# Fitting a minibinder to a helix and a strand edge on archease

A helix and the edge of a strand ask different things of a binder. The helix offers mainly side chains, to be matched in shape and charge, while the strand offers backbone groups that need precisely placed hydrogen bond partners. This site on protein archease, from a Euryarchaeota archaeon, has both, with oily and charged residues close together. A 64-residue minibinder has to serve them at once.

Target sequence: MRYEEIEHTADVGIRAYGRDLDELFVNAAEGMFSLIADLSEVKPVGEIEVRLQGDDLPTLFLRWLGELLYIHETQRFLFSSFDVHVVGRSLEGHARGEAIDKDRHELKLVIKAVTRHGLTVDPEKGIAEVIFDI

Starting binder: MEDLIKLMEKRLKDLLEDVKNGEVDRYPGFKAEDTEGLTQEEKKILLAFYHFEMDVREAVEKAQ

Here is the predicted structure of the unmutated complex.
């Protein structure tokens, strides 16, 4: 007799489009947070600054998303507006939003990790793709 | 500070197990229950530790 383990793995990802790296990074952040919450309900009244470095472009991209997720998780903050300036291996960015308000904000997905699975950051094609663990 | 140290110890244990198993292609986040008791200065320390985790995972990935 054989038994079968039913494992249900539902990873979710985004594909971001942009005319340059700055737009790709901004649109990816917006995409990630749109999975977490309805961004139309998030007022961009508070701002944080992010300064990052990475050894290569995919690493910088993951660090960008990872940093925003870290702040969301540890500060209980939602972001709905972003700007980014990428120079070489460095990023200077801002994210705007507000503290989570249980009465106004409906949280959708919990993202447990950002991953390198299928990760692409291709400014020549204007595409970035990332998969998240949920 | 004791809660921060315990959290970082758990994170390090998990990181080393992932490295041992070759599972370095993800960057795990944090649960609110694990961080809600930390001060802002402790969260700055934890962020530095999170960056260390990313550095280790990247280095192991490149070595494979």
């Amino acid at each position: 007799m054989r038994y079968e383990e039913i494992e249900h793995t539902a990873d979710v990802g985004i594909r971001a489009y942009g005319r340059d790296l700055d737009e790709l990074f901004v649109n990816a952040a917006e995409g990630m947070f749109s999975l977490i919450a309805d961004l139309s309900e998030v007022k961009p009244v508070g701002e944080i600054e992010v300064r990052l470095q990475g050894d290569d472009l995919p690493t910088l991209f993951l660090r960008w998303l990872g940093e925003l997720l870290y702040i969301h998780e540890t500060q209980r903050f939602l972001f709905s507006s972003f700007d980014v300036h990428v120079v070489g291996r460095s990023l200077e960015g801002h994210a705007r939003g507000e503290a989570i308000d249980k009465d106004r904000h409906e949280l959708k997905l919990v993202i447990k990790a950002v991953t390198r699975h299928g990760l692409t950051v291709d400014p020549e094609k204007g595409i970035a793709e990332v998969i998240f663990d949920i | 500070m004791e809660d921060l140290i315990k959290l970082m110890e758990k994170r390090l244990k998990d990181l080393l197990e992932d490295v041992k198993n070759g599972e370095v292609d993800r960057y795990p986040g944090f649960k609110a229950e694990d961080t809600e008791g930390l001060t802002q200065e402790e969260k700055k320390i934890l962020l530095a530790f999170y960056h260390f985790e990313m550095d280790v995972r990247e280095a192991v990935e490149k070595a494979q």

All structures and binding effects here are computed, not measured.

The binder's short strand and its flanking loops run along target K112 to H117. Its third helix lies against the target helix spanning T59 to Q75, and its second helix sits near target T74 and R76. Each mutant is made from, and compared with, the current lead, the best design so far. Edits are always in the binder, and target residues are labelled as such.

## Around target Y70 and the strand edge

F30L changes a loop residue that rests its ring on target Y70 and makes a backbone hydrogen bond to target E73. Predicted affinity falls sharply. Leucine keeps both contacts and also reaches target T74, while binder Y50 gains contact with target G66. The longer list of contacts does not explain the drop, though a flat ring may suit the tyrosine better than a branched chain does.

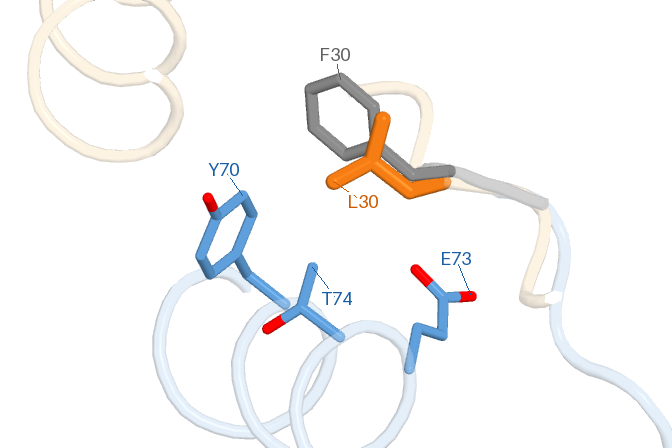
F30L beside target Y70, E73 and T74, with the old side chain gray, the new one orange and target residues blue. Only one of the repeated predictions is pictured each time, with dashes for its possible hydrogen bonds; the discussion ignores those that don't recur across predictions.

A32R/L47F alters an alanine in the second helix that touches target R76, and a leucine in the third that lies against target E67 and Y70. The modelled grip is much looser. F47 keeps the leucine's contacts, while R32 brings its positive charge up to target R76. Repulsion is a plausible cause, but the bulkier ring at 47 could share the blame.

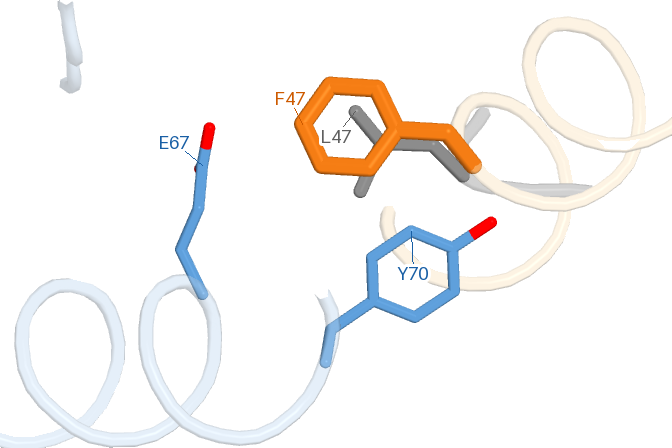
L47F with target E67 and Y70.

D25S/L46W replaces a loop aspartate that hydrogen bonds to target H117 and the backbone of target R116, along with a helix leucine that touches target Y70. Predicted recognition is far poorer. The mutant has no reliable bound structure, so its contacts cannot be read. Tryptophan may be too large here, but its effect cannot be separated from the serine's.

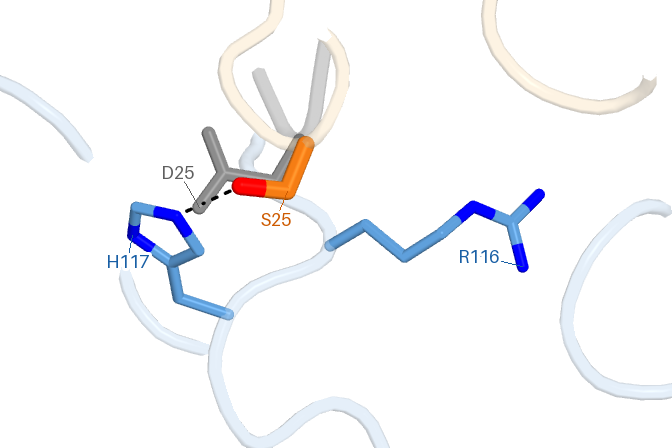
D25S with target R116 and H117.

D25E/T35V lengthens that same aspartate and removes the hydroxyl from a threonine resting on target T74. Computed affinity is roughly flat. E25 keeps the backbone bond and leans on target R116 instead of H117, V35 still meets target T74, and binder R26 slips off target T115. The histidine contact looks dispensable, and valine probably serves because it has threonine's shape.

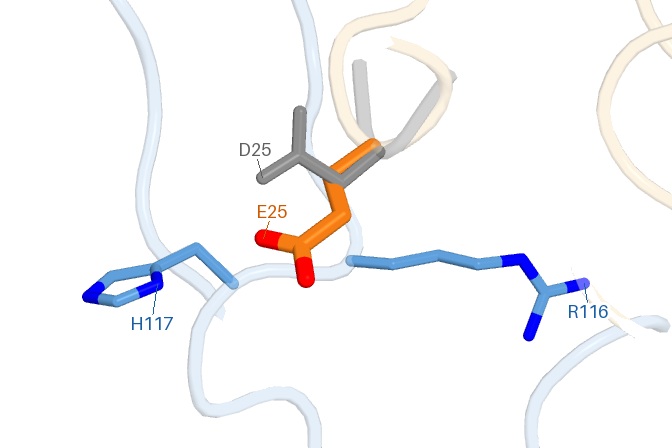
D25E with target R116 and H117.

R26D/F30H reverses the charge of a strand residue lying on target T115 and changes the ring that meets target Y70. The predicted grip is about as tight as before. D26 stays on target T115, though close to the like charge of target D133, and H30 preserves the phenylalanine's contacts. Histidine's showing, set against leucine's, fits a preference for a flat ring at 30.

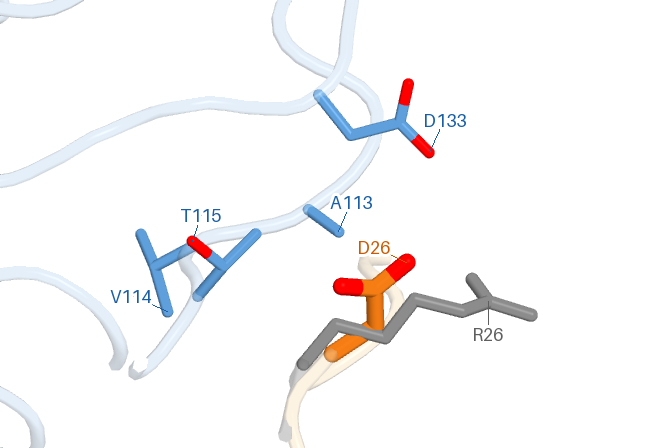
R26D with target A113, V114, T115 and D133.

Y50F/D55N edits the third helix, where the tyrosine sits against target Y70 and the aspartate forms a salt bridge with target R63. Modelled recognition about equals the current lead's. F50 keeps the ring contact and N55 hydrogen bonds to the same arginine, while binder D25 loses touch with target H117. Neither the hydroxyl nor the full charge appears essential.

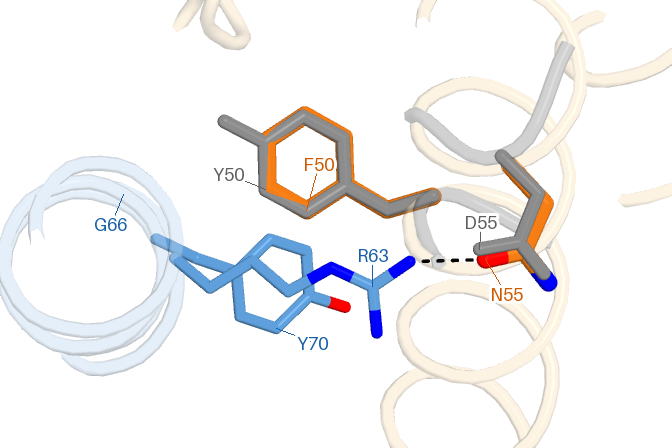
Y50F and D55N with target R63, G66 and Y70.

P28K replaces a strand proline that only grazes target K112 and A113. Predicted affinity drops steeply, and no dependable binding arrangement emerges. Proline restricts the backbone, so it may hold its neighbours at 27 and 29 in place for their hydrogen bonds to the target strand. A new positive charge near target K112 could also hurt.

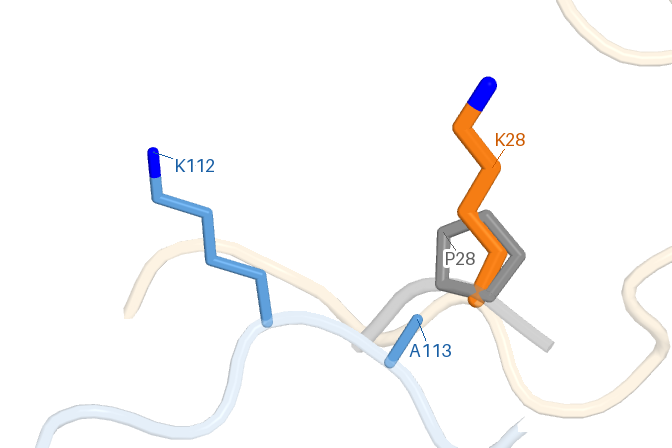
P28K laid onto the earlier design's pose, with target K112 and A113.

## The rim and the end of the third helix

K62S shortens a lysine near the binder's C-terminus that forms a salt bridge with target D55. The computed grip barely changes. Serine makes no lasting target contact, so the bridge seems to be worth little, as is common for charge pairs exposed to water.

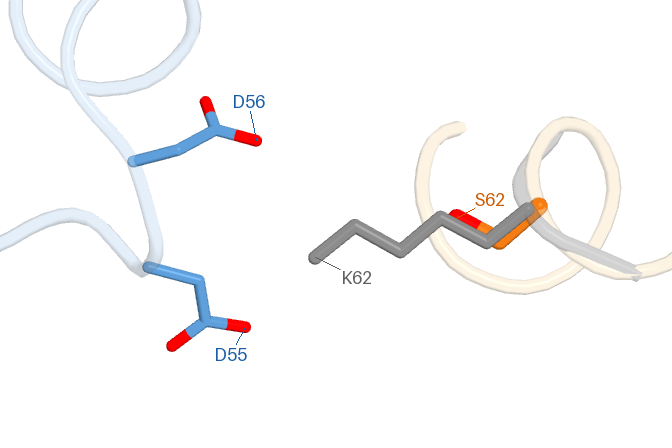
K62S with target D55 and D56.

N21K adds a charge in the first helix, at a position with no regular target contact. Predicted recognition stays about level. The lysine also stays clear of the target, which probably explains its neutrality, although binder Y27 picks up a contact with target R116.

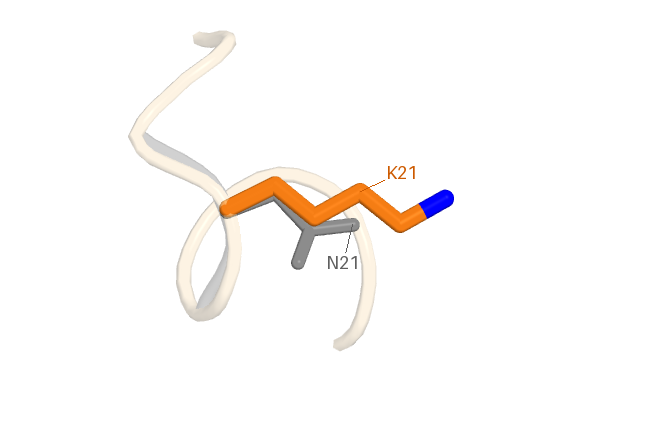
N21K, with no target residue close enough to be drawn.

E61D trims a glutamate in the third helix that just brushes target R116. Modelled affinity is essentially flat. Aspartate is equally marginal in its contact, so neither acid seems to make much use of the nearby positive charge.

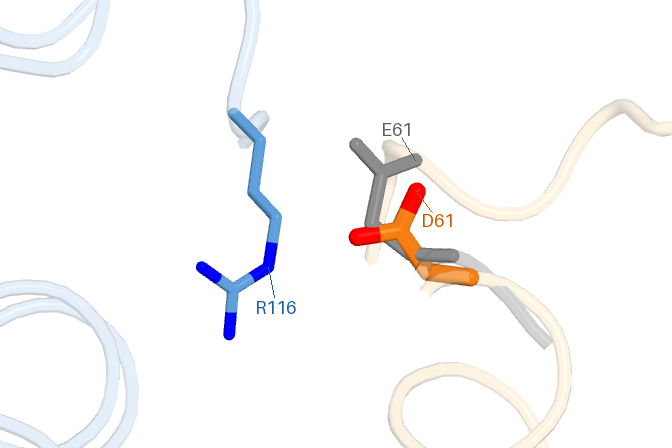
E61D with target R116.

E61R puts a long, positive side chain in place of that same glutamate. The predicted grip is tighter, and this mutant becomes the current lead. R61 lies against target R116 despite their like charges, and binder D25 shifts from target H117 onto R116 too. Arginines can stack their flat ends, especially with an acid nearby, so the gain may come from close contact that neither glutamate nor aspartate achieves.

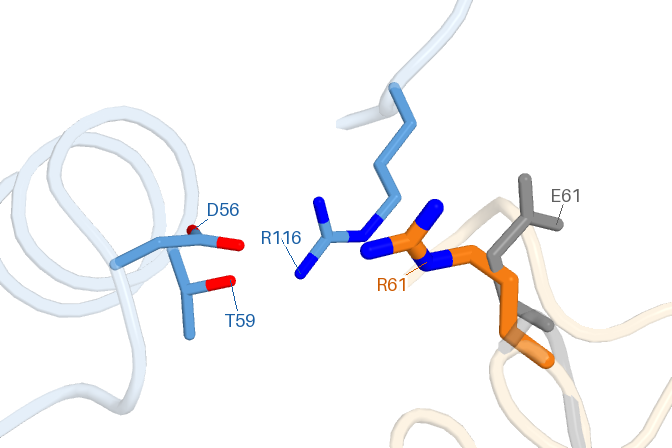
E61R with target D56, T59 and R116.

## Between the target's strand and helix

Y27W/E36R enlarges a tyrosine that sits on target L62 and V114 and hydrogen bonds to target R116, and reverses the charge of a glutamate just within reach of target R76. Computed recognition matches the current lead's, near enough. W27 keeps the hydrophobic contacts and the backbone bond to target V114, and trades the bond to target R116 for contact with target R63. R36 has no persistent partner. Either large aromatic appears able to fill position 27.

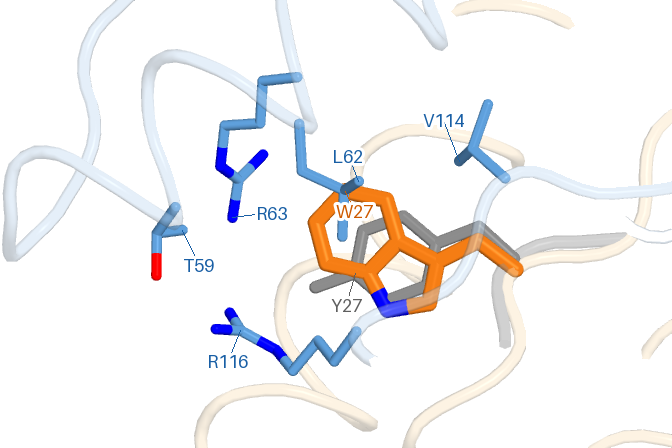
Y27W with target T59, L62, R63, V114 and R116.

Q40A/K43H changes the start of the third helix. The glutamine hydrogen bonds to target Q75, while the lysine lies along target T74 and bonds to its backbone. Predicted affinity goes down heavily. A40 loses the target altogether, and H43 still touches target T74 but lacks that hydrogen bond. A lysine can cap the exposed carbonyls at a helix's end, which may be what is missed, though either edit could be responsible.

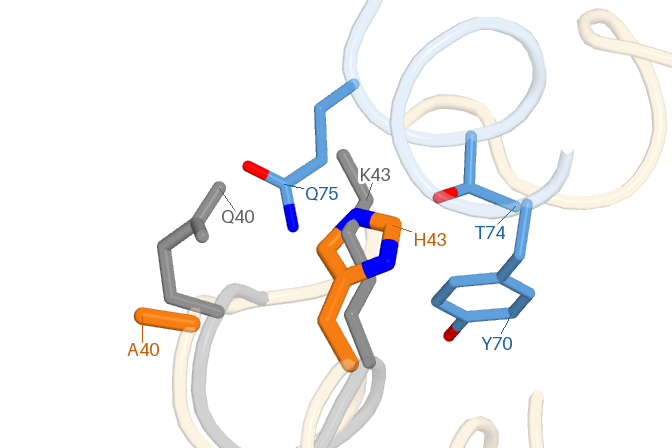
K43H and Q40A with target Y70, T74 and Q75.

G29T/L47K gives a side chain to a loop glycine whose backbone pairs with target K112, and charges the leucine lying against target E67 and Y70. The modelled grip tightens, and both edits pass into the current lead. T29 keeps the backbone pairing and adds contact with target L69 and K112. K47 retains the leucine's contacts and forms a salt bridge with target E67, as lysine's greasy stem and charged tip allow. Either edit may drive the gain, which comes even though binder F30 loses its bond to target E73 and binder E58 its bridge to target R63.

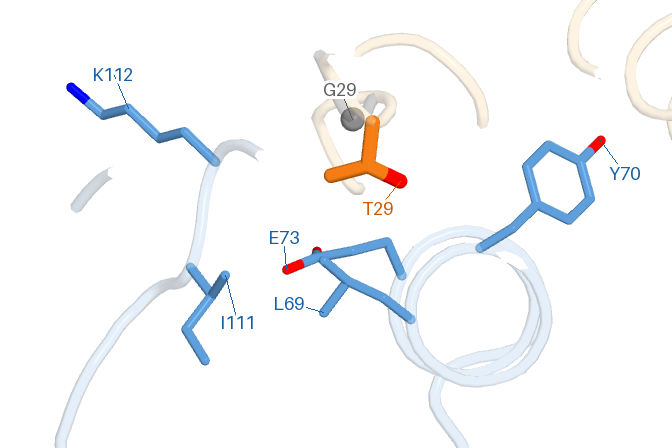
G29T with target L69, Y70, E73, I111 and K112.

F30H/L46I changes two residues that both lean on target Y70. Predicted recognition is much the same. H30 stays against the tyrosine and hydrogen bonds to it, while I46 only skims it. Among nearby shifts, binder A32 gains a backbone bond to target E73 and binder Q40 loses its bond to target Q75. A compact ring again seems adequate at 30, and the Q40 bond looks expendable here.

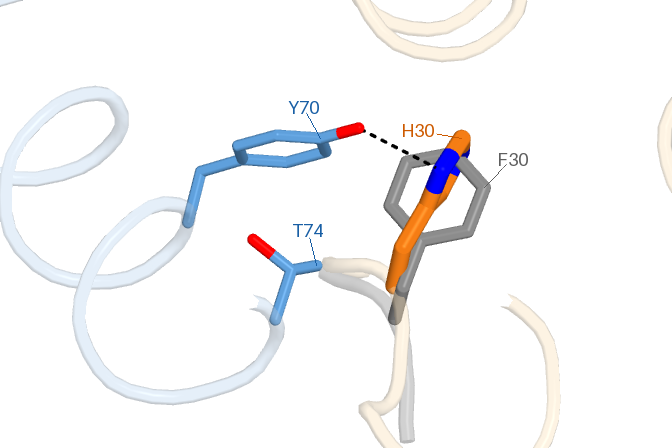
F30H with target Y70 and T74.

T29H/F30W enlarges both the threonine tucked against target L69 and K112 and the phenylalanine on target Y70. Computed affinity is down by a wide margin. H29 reaches target E73 and bonds to the backbone of target I111, but the backbone pairing with target K112 is gone. W30 still meets target Y70, while binder Y27 loses its packing against target V114. Together, the larger rings may crowd the loop and pull it out of line with the target strand.

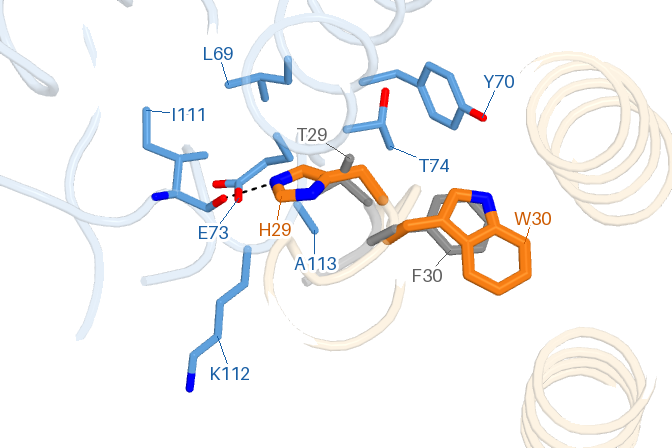
T29H and F30W with target L69, Y70, E73, T74, I111, K112 and A113.

## Along the target helix

A32V adds bulk to an alanine that, in the current lead, lightly touches target E73 and R76. The predicted grip is looser. Valine presses on target R76, and changes spread: binder T29 gains bonds to the target backbone, Y27 loses its packing on target V114, and Y50 loses a bond to target G66. The branched side chain may nudge the binder out of its seat.

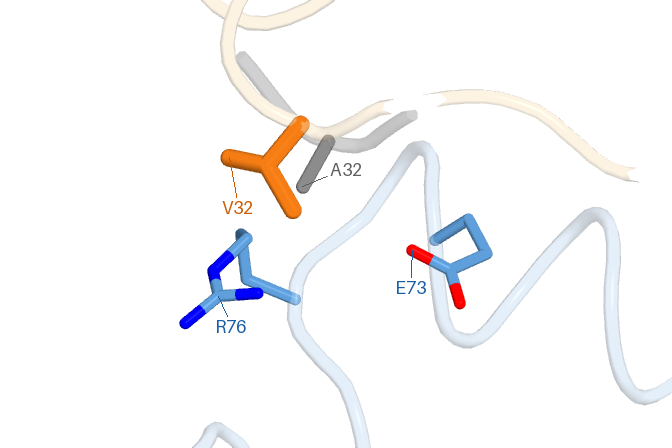
A32V with target E73 and R76.

A32I/E58L tries isoleucine at that alanine and replaces a glutamate that touches target T59 and forms a salt bridge with target R116. Modelled recognition is poorer. I32 contacts target E73 and R76, L58 keeps target T59 without the bridge, and binder Y27 again loses its packing on target V114. The missing bridge may contribute, but every mutant with a larger residue at 32 has fared worse, which suggests limited room.

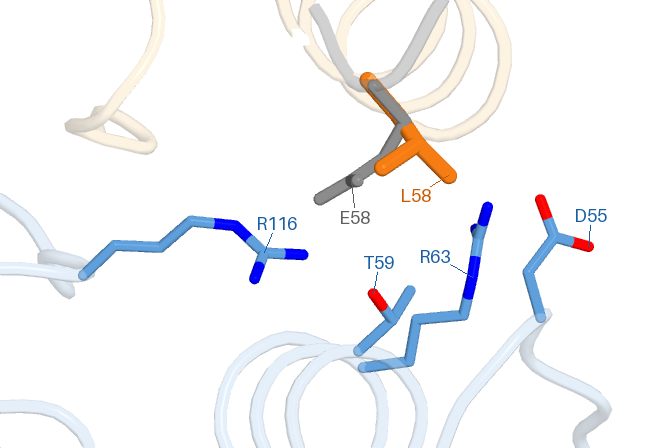
E58L with target D55, T59, R63 and R116.

K31S/M54F shortens a loop lysine that grazes target E73 and replaces a methionine in the third helix that now rests on target R63. Predicted affinity goes up, and both edits are kept. S31 remains at the margin, while F54 spreads across target T59, L62 and R63. Binder E58 gains a hydrogen bond to target T59 and A32 a backbone bond to target E73, though L46 leaves target Y70. The ring's broader coverage is the likelier explanation, but neither edit is tested alone.

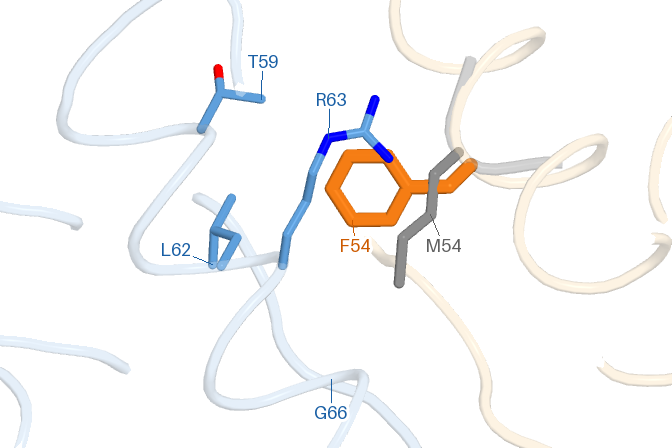
M54F with target T59, L62, R63 and G66.

## What the target asks for

The best design overall carries G29T/K31S/L47K/M54F/E61R. It is predicted to bind far better than the start, and its interface is modelled with confidence.

Final binder: MEDLIKLMEKRLKDLLEDVKNGEVDRYPTFSAEDTEGLTQEEKKILKAFYHFEFDVREAVRKAQ

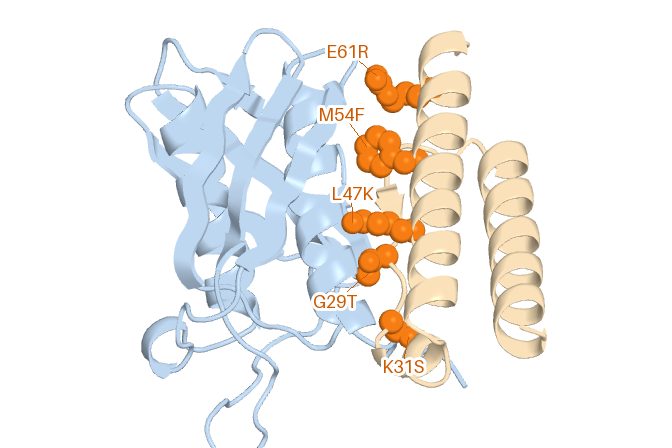
The whole final complex, with the target pale blue, the binder pale orange and side chains that differ from the start as orange spheres.

Along the strand edge, the predictions favor backbone hydrogen bonds from binder positions 25, 27 and 29 to target R116, V114 and K112. That segment does best with a large aromatic at 27, proline at 28 and a modest side chain such as threonine at 29.

On the helix, they favor surrounding target Y70 with phenylalanine or histidine at 30, an aromatic at 50 and a lysine at 47 that also reaches target E67. Phenylalanine at 54 covers target T59, L62 and R63, and arginine at 61 and glutamate at 58 meet target R116. Lysine at 43 is worth keeping against target T74. Of the five retained edits, only E61R has its predicted benefit shown in isolation.

Positions 21 and 62 look forgiving. The predictions argue against leucine at 30, lysine at 28, anything larger than alanine at 32, and enlarging 29 and 30 together. The pairs D25S/L46W and Q40A/K43H are also best avoided. Overall, they favor adding contact where there is room while leaving the backbone pairing with the target strand intact.